The binder, a nanobody, covers a patch of a bacterial secondary thiamine-phosphate synthase enzyme where a helix lies beside an exposed strand. The patch mixes charged side chains with hydrophobic ones. None of these binders has been made or tested, so every structure and binding effect is a prediction.

Target: MAVHGGMLRVETAGDGKIVDLTDGVRSVVRTSGVVRGAATVFARGATVAVTTMEYEPGGVEDLTELLEQLVPRARAWAHSRLNGDTNAHAHVRAALIGPSESVPIVEGELLLGTWQQIVLLDFDDRPRQREVAVQILS

Starting binder: QVQLQESGGGLVQPGGSLRLSCAASGSTFRIHEMGWYRQAPGKQRELVAAIFSNGIEIYADSVKGRFTISRDNAKNTVYLQMNSLKPEDTAVYYCTAGYKGEKDLYWGQGTQVTVSS

Co-folded model of the target and the binder:
Amino acid sequence: MAVHGGMLRVETAGDGKIVDLTDGVRSVVRTSGVVRGAATVFARGATVAVTTMEYEPGGVEDLTELLEQLVPRARAWAHSRLNGDTNAHAHVRAALIGPSESVPIVEGELLLGTWQQIVLLDFDDRPRQREVAVQILS
Amino acid sequence: QVQLQESGGGLVQPGGSLRLSCAASGSTFRIHEMGWYRQAPGKQRELVAAIFSNGIEIYADSVKGRFTISRDNAKNTVYLQMNSLKPEDTAVYYCTAGYKGEKDLYWGQGTQVTVSS
Repeated sequence: MAVHGGMLRVETAGDGKIVDLTDGVRSVVRTSGVVRGAATVFARGATVAVTTMEYEPGGVEDLTELLEQLVPRARAWAHSRLNGDTNAHAHVRAALIGPSESVPIVEGELLLGTWQQIVLLDFDDRPRQREVAVQILS
Repeated sequence: QVQLQESGGGLVQPGGSLRLSCAASGSTFRIHEMGWYRQAPGKQRELVAAIFSNGIEIYADSVKGRFTISRDNAKNTVYLQMNSLKPEDTAVYYCTAGYKGEKDLYWGQGTQVTVSS
């Protein structure tokens, strides 16, 4: 029986970690045998997000620095005050970017640009083992 | 070209455990993905688990929570710890390897796992 979806298991270390999921998602697509459809990539967690970007050190650094400027860790967050935690920035960052992407499948391949990777962003301030669901719709 | 040598298959009772090993040799530079597929009689080969050079692991839904893939980068060896085995897990298990940028996987010869009382 062909697999129509899969679970990626990702170990992240520290906050702000950005991980390239593209080859993992491609493997799920390959195993599914789907020629035309869509792959939905969903990260489970309130402090994680999924987007596409060019995955290279400069872009990762730039995005990380911009998120710190716009949604800084060191701010008097209501969430932190009310809940007694230190990761309010992670919740806000995750909500701003969103937990999922949908990528078309055409001729058995993800319809991605040459410099376009699917990435997980883990904003939590502790190492985490994250699950990313990949659902194949045809 | 990479060569893959599986070991650890055998006969086990339901609920039991086995650990499969696969050592890669030859052209092992730039191996990006190693994993396990299985094929039961009359069925198509299916992914069981895979691990990537960046540490991402994939599991089929049927084995999630019961099987764990791991690797020893120094030895170019991948392991599959199979716990809570069921008769449905009976199959030939194939080690696979993939290079970055290549579509096709390289395959080992397979090792039989039989779960039966």

Residues are numbered sequentially along each chain, without an antibody numbering scheme. Each variant is built on the incumbent, the best design so far, and compared with it.

Q: Is the H32N/G98L variant expected to keep, gain or lose binding to the target?

A: It is likely to gain binding. In CDR1, the smaller N32 keeps the histidine's hydrogen bond to target D23, with less surrounding contact. In CDR3, L98 just grazes target R30, where glycine had no steady partner. Binder K64 and L105 lose their contacts with target M7 and R30, respectively. These changes do not readily explain the gain, and neither mutation can be credited alone. Both carry forward.

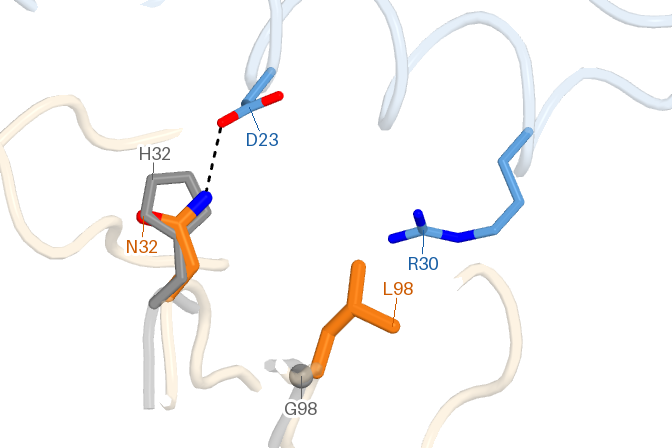
H32N/G98L beside target D23 and R30, with old side chains in gray, new ones in orange and target residues in blue. Each close-up shows one of several predicted models, with close polar atoms joined by dashes; some don't hold up in repeat predictions, and the text doesn't count them.

Q: Does E33D weaken or strengthen the association with the target?

A: It is predicted to weaken it greatly. E33, in CDR1, hydrogen-bonds to S27 and forms a salt bridge with R30, both on the target helix. Aspartate has the same charge but is one carbon shorter, so it may struggle to reach both. The variant has no reliable modelled placement, which leaves that explanation tentative.

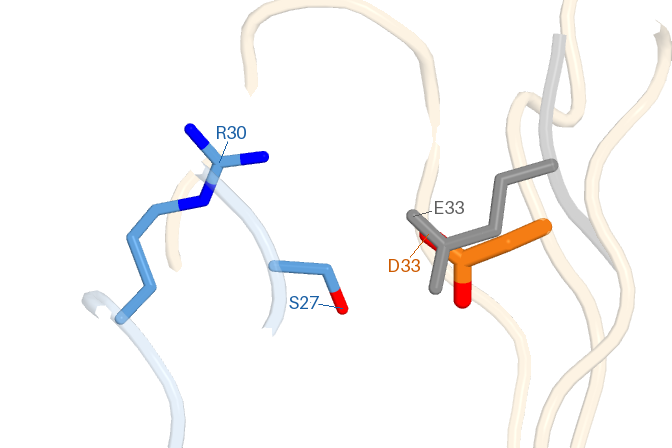
E33D near target S27 and R30.

Q: Does E57N reduce binding?

A: Yes, the model predicts a reduction. Position 57, in CDR2, makes a backbone-to-backbone hydrogen bond with R9 on the target strand, and asparagine preserves it. The contacts therefore do not explain the loss, although removing a negative charge near an arginine may contribute.

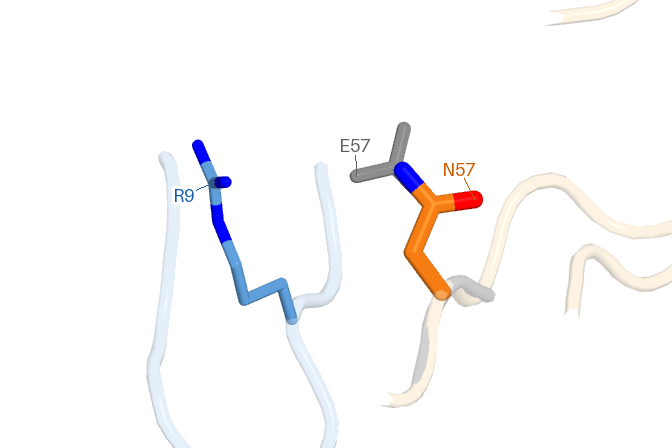
E57N beside target R9.

Q: Should F52Y/Y59F be expected to keep, gain or lose binding?

A: A large loss is expected. In CDR2, F52 rests against D23, G24 and S27 of the target helix. Tyrosine keeps those contacts and adds hydrogen bonds to S27 and the D23 backbone. F59, like the tyrosine it replaces, bonds through its backbone to target M7 and touches R9, while binder K64 regains contact with M7. Extra hydrogen bonds evidently do not guarantee a better design, but this variant cannot tell us which mutation is responsible.

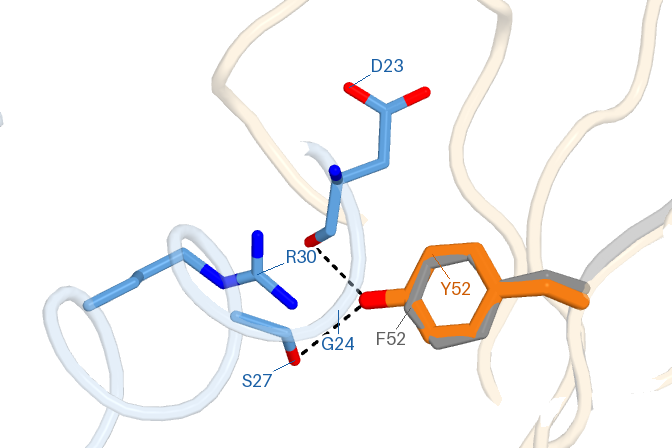
F52Y with target D23, G24, S27 and R30.

Q: Does N54Y weaken or strengthen the association?

A: It weakens it sharply in the prediction. N54, in CDR2, hydrogen-bonds to the backbone of target D20, whereas tyrosine only brushes D20 and D23. Binder I56 also loses contact with target L8 and L21, and binder K100 loses its salt bridge to D23, although K64 regains target M7. The bulky ring probably both removes a polar anchor and unsettles the neighbouring hydrophobic contacts.

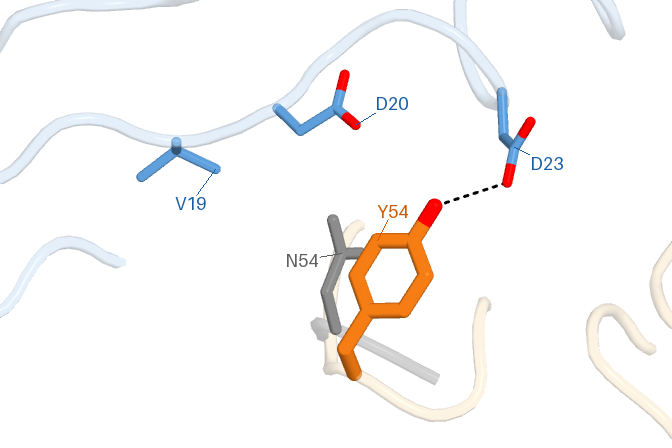
N54Y near target V19, D20 and D23.

Q: Does F52I reduce binding?

A: No, predicted binding increases greatly. Isoleucine keeps the contacts with target D23 and G24 and gives up the one with S27, while binder K64 again meets target M7. Since G24 has no side chain, the binder can approach the helix closely here, and a compact hydrophobic residue may sit more comfortably than an aromatic ring. F52I joins the incumbent.

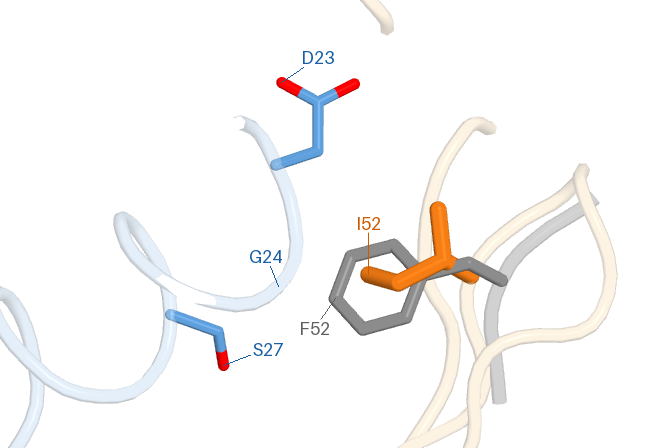
F52I against target D23, G24 and S27.

Q: Is I52Y likely to keep, gain or lose binding?

A: It is likely to lose a great deal. Isoleucine fits against target D23 and G24, but with tyrosine the binder cannot be placed with confidence. No new contacts can be trusted, though the result is consistent with an aromatic ring being too bulky here.

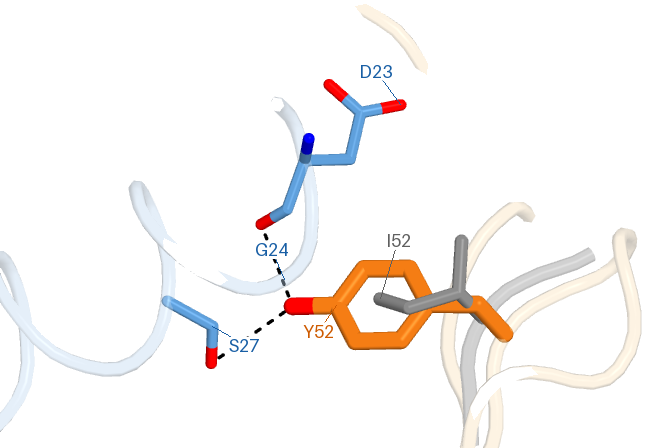
I52Y near target D23, G24 and S27.

Q: Does E57W weaken or strengthen the association?

A: The modelled association is weaker. In the current incumbent, E57 forms a salt bridge with target R9 as well as the backbone hydrogen bond. Tryptophan keeps the backbone bond and still lies against R9, but cannot supply the salt bridge, and binder K64 loses target M7. Together with E57N, this suggests that the negative charge is useful.

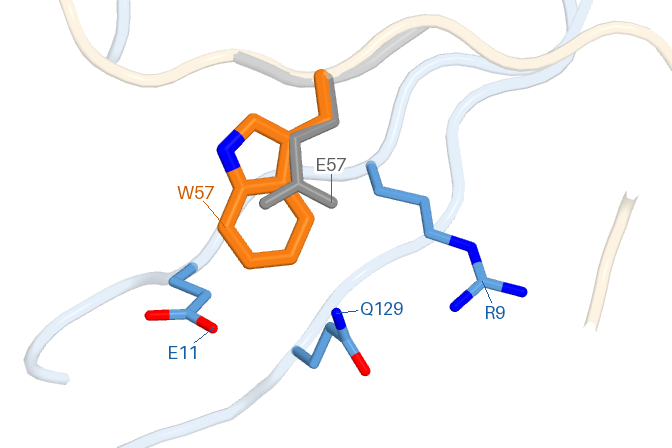
E57W with target R9, E11 and Q129.

Q: Does E33D reduce binding now that the binder carries I52?

A: Yes, a large reduction is predicted. This time D33 is seen to keep the salt bridge with target R30 but lose the hydrogen bond to S27. Charge alone seems insufficient, and glutamate's extra length probably lets it serve both partners.

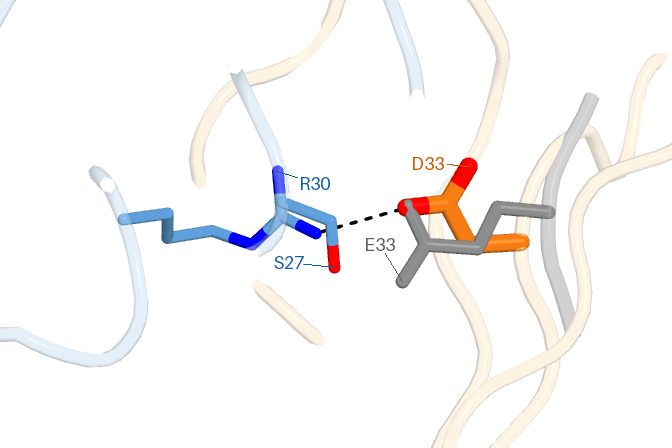
E33D beside target S27 and R30.

Q: Would N32E be expected to keep, gain or lose binding?

A: It would probably lose binding. The hydrogen bond from N32 to target D23 gives way to two negative charges close together, and binder K100 loses its salt bridge to the same aspartate. Repulsion is the likely cause.

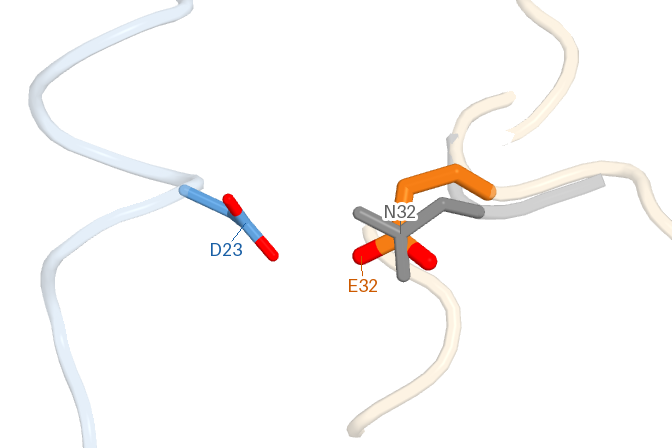
N32E beside target D23.

Q: Does Y59F alone weaken or strengthen the association?

A: It is predicted to do neither. The backbone hydrogen bond to target M7 and the contact with R9 both survive, so the hydroxyl appears dispensable. This points to F52Y as the likelier source of the loss in F52Y/Y59F.

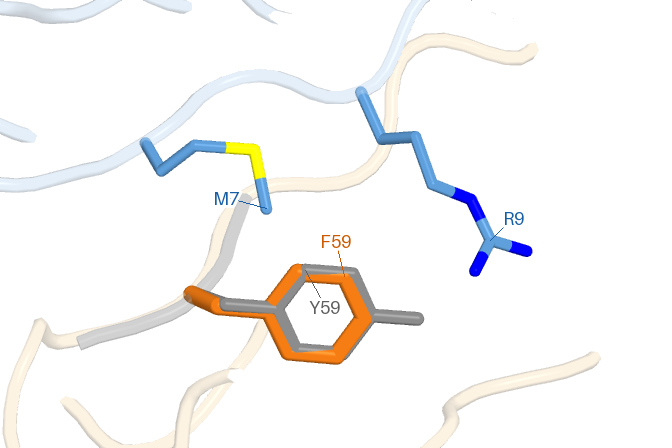
Y59F beside target M7 and R9.

Q: Does I58V reduce binding?

A: No, it increases computed binding. This CDR2 residue touches both L8 on the target strand and G24 on the helix. Valine keeps both contacts and adds target S27, perhaps because the smaller side chain lets the loop settle closer. The gain comes even though binder K100 loses its salt bridge to target D23. I58V carries forward.

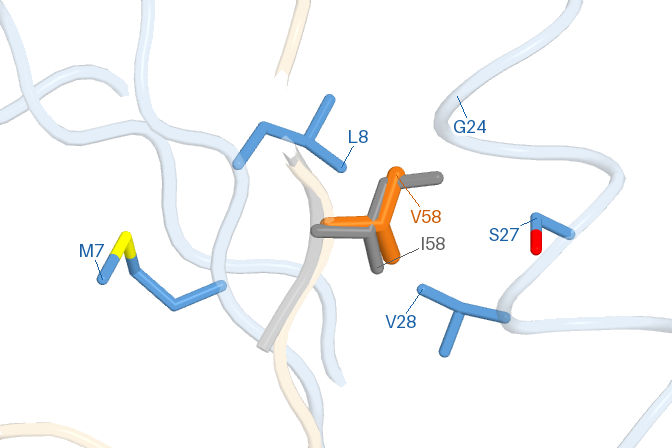
I58V among target M7, L8, G24, S27 and V28.

Q: Is Y59S expected to keep, gain or lose binding?

A: It is likely to keep it. Serine removes the whole ring yet preserves the backbone hydrogen bond to target M7. The main chain appears to do the work at this position.

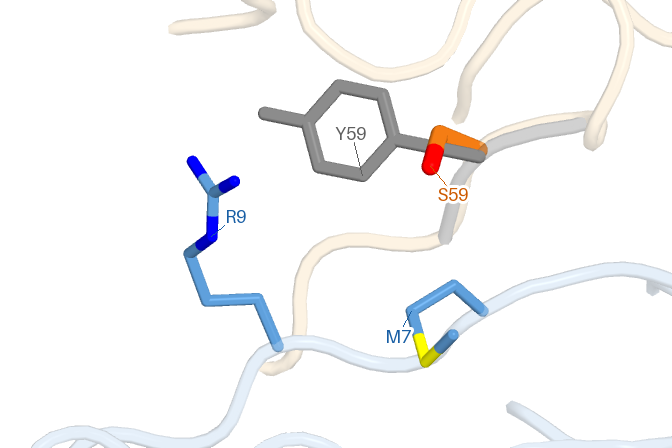
Y59S beside target M7 and R9.

Q: Does N54K/Y59S weaken or strengthen the association?

A: It is predicted to weaken it greatly. S59 keeps its backbone bond to target M7, but K54 loses the bond to the D20 backbone and only skims target Y55. Binder V58 also parts from target G24 and S27, and binder K64 from M7. Because Y59S alone is tolerated, N54K is the probable cause. Like tyrosine, lysine seems too large to reproduce asparagine's short-range bond.

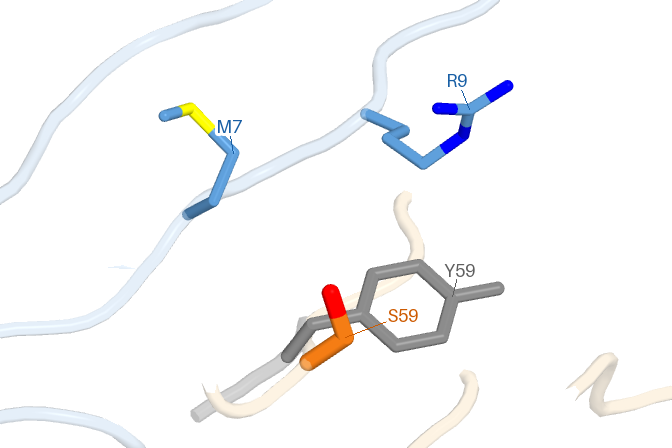
Y59S, one of this variant's two mutations, beside target M7 and R9.

Q: Does I52Y reduce binding with V58 in place?

A: Yes, the predicted reduction is large. Tyrosine still touches target D23 and G24 and adds a hydrogen bond to the D23 backbone. Elsewhere, binder Y37 trades its contact with target T31 for a hydrogen bond to R30, and binder Y59 gains contact with target M7. However, binder E33 loses its hydrogen bond to target S27, and binder L47 loses its backbone hydrogen bond to T31. The ring appears to shift the binder along the helix, at a cost the new bonds do not repay.

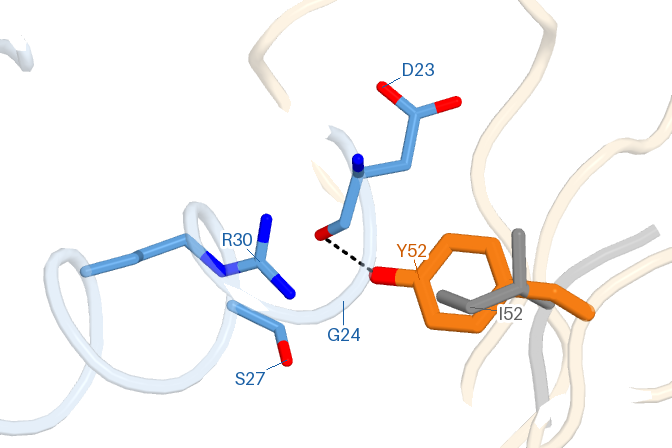
I52Y with target D23, G24, S27 and R30.

The best design carries H32N/F52I/I58V/G98L. It is predicted to bind far better than the starting binder, with a confidently modelled interface.

Final binder: QVQLQESGGGLVQPGGSLRLSCAASGSTFRINEMGWYRQAPGKQRELVAAIISNGIEVYADSVKGRFTISRDNAKNTVYLQMNSLKPEDTAVYYCTALYKGEKDLYWGQGTQVTVSS

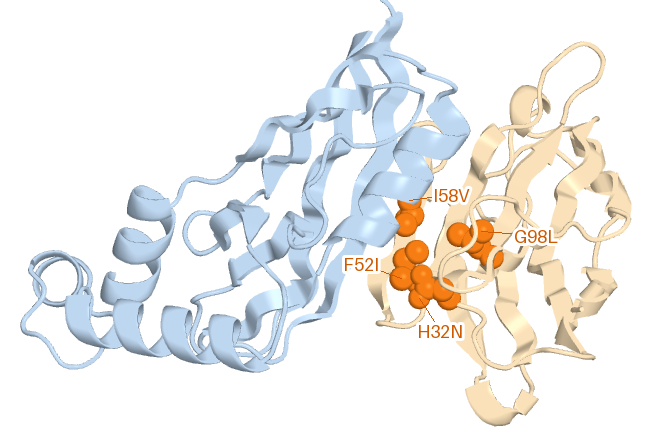
The final complex, with the target in pale blue, the binder in pale orange and the side chains that differ from the start as orange spheres.

The predictions favor a binder that holds the target's strand and helix together. Along the strand, binder positions 57 and 59 bond through their backbones to target R9 and M7. Glutamate is preferred at 57, while 59 accepts tyrosine, phenylalanine or serine. Compact hydrophobic side chains suit the neighbouring surface: binder I52 against target D23 and G24, V58 against L8, G24 and S27, and I56 against L8, V10, V19 and L21.

The polar contacts call for the right length as well as the right chemistry: binder N54 for the target D20 backbone, N32 for D23, and E33 for both S27 and R30. Binder Y37 and L47 at target T31, and binder K103 at target E109, add further contacts, though these positions were not varied. The predictions argue against an aromatic ring at 52, a large residue at 54, a shorter acid at 33, a negative charge at 32 and the loss of one at 57.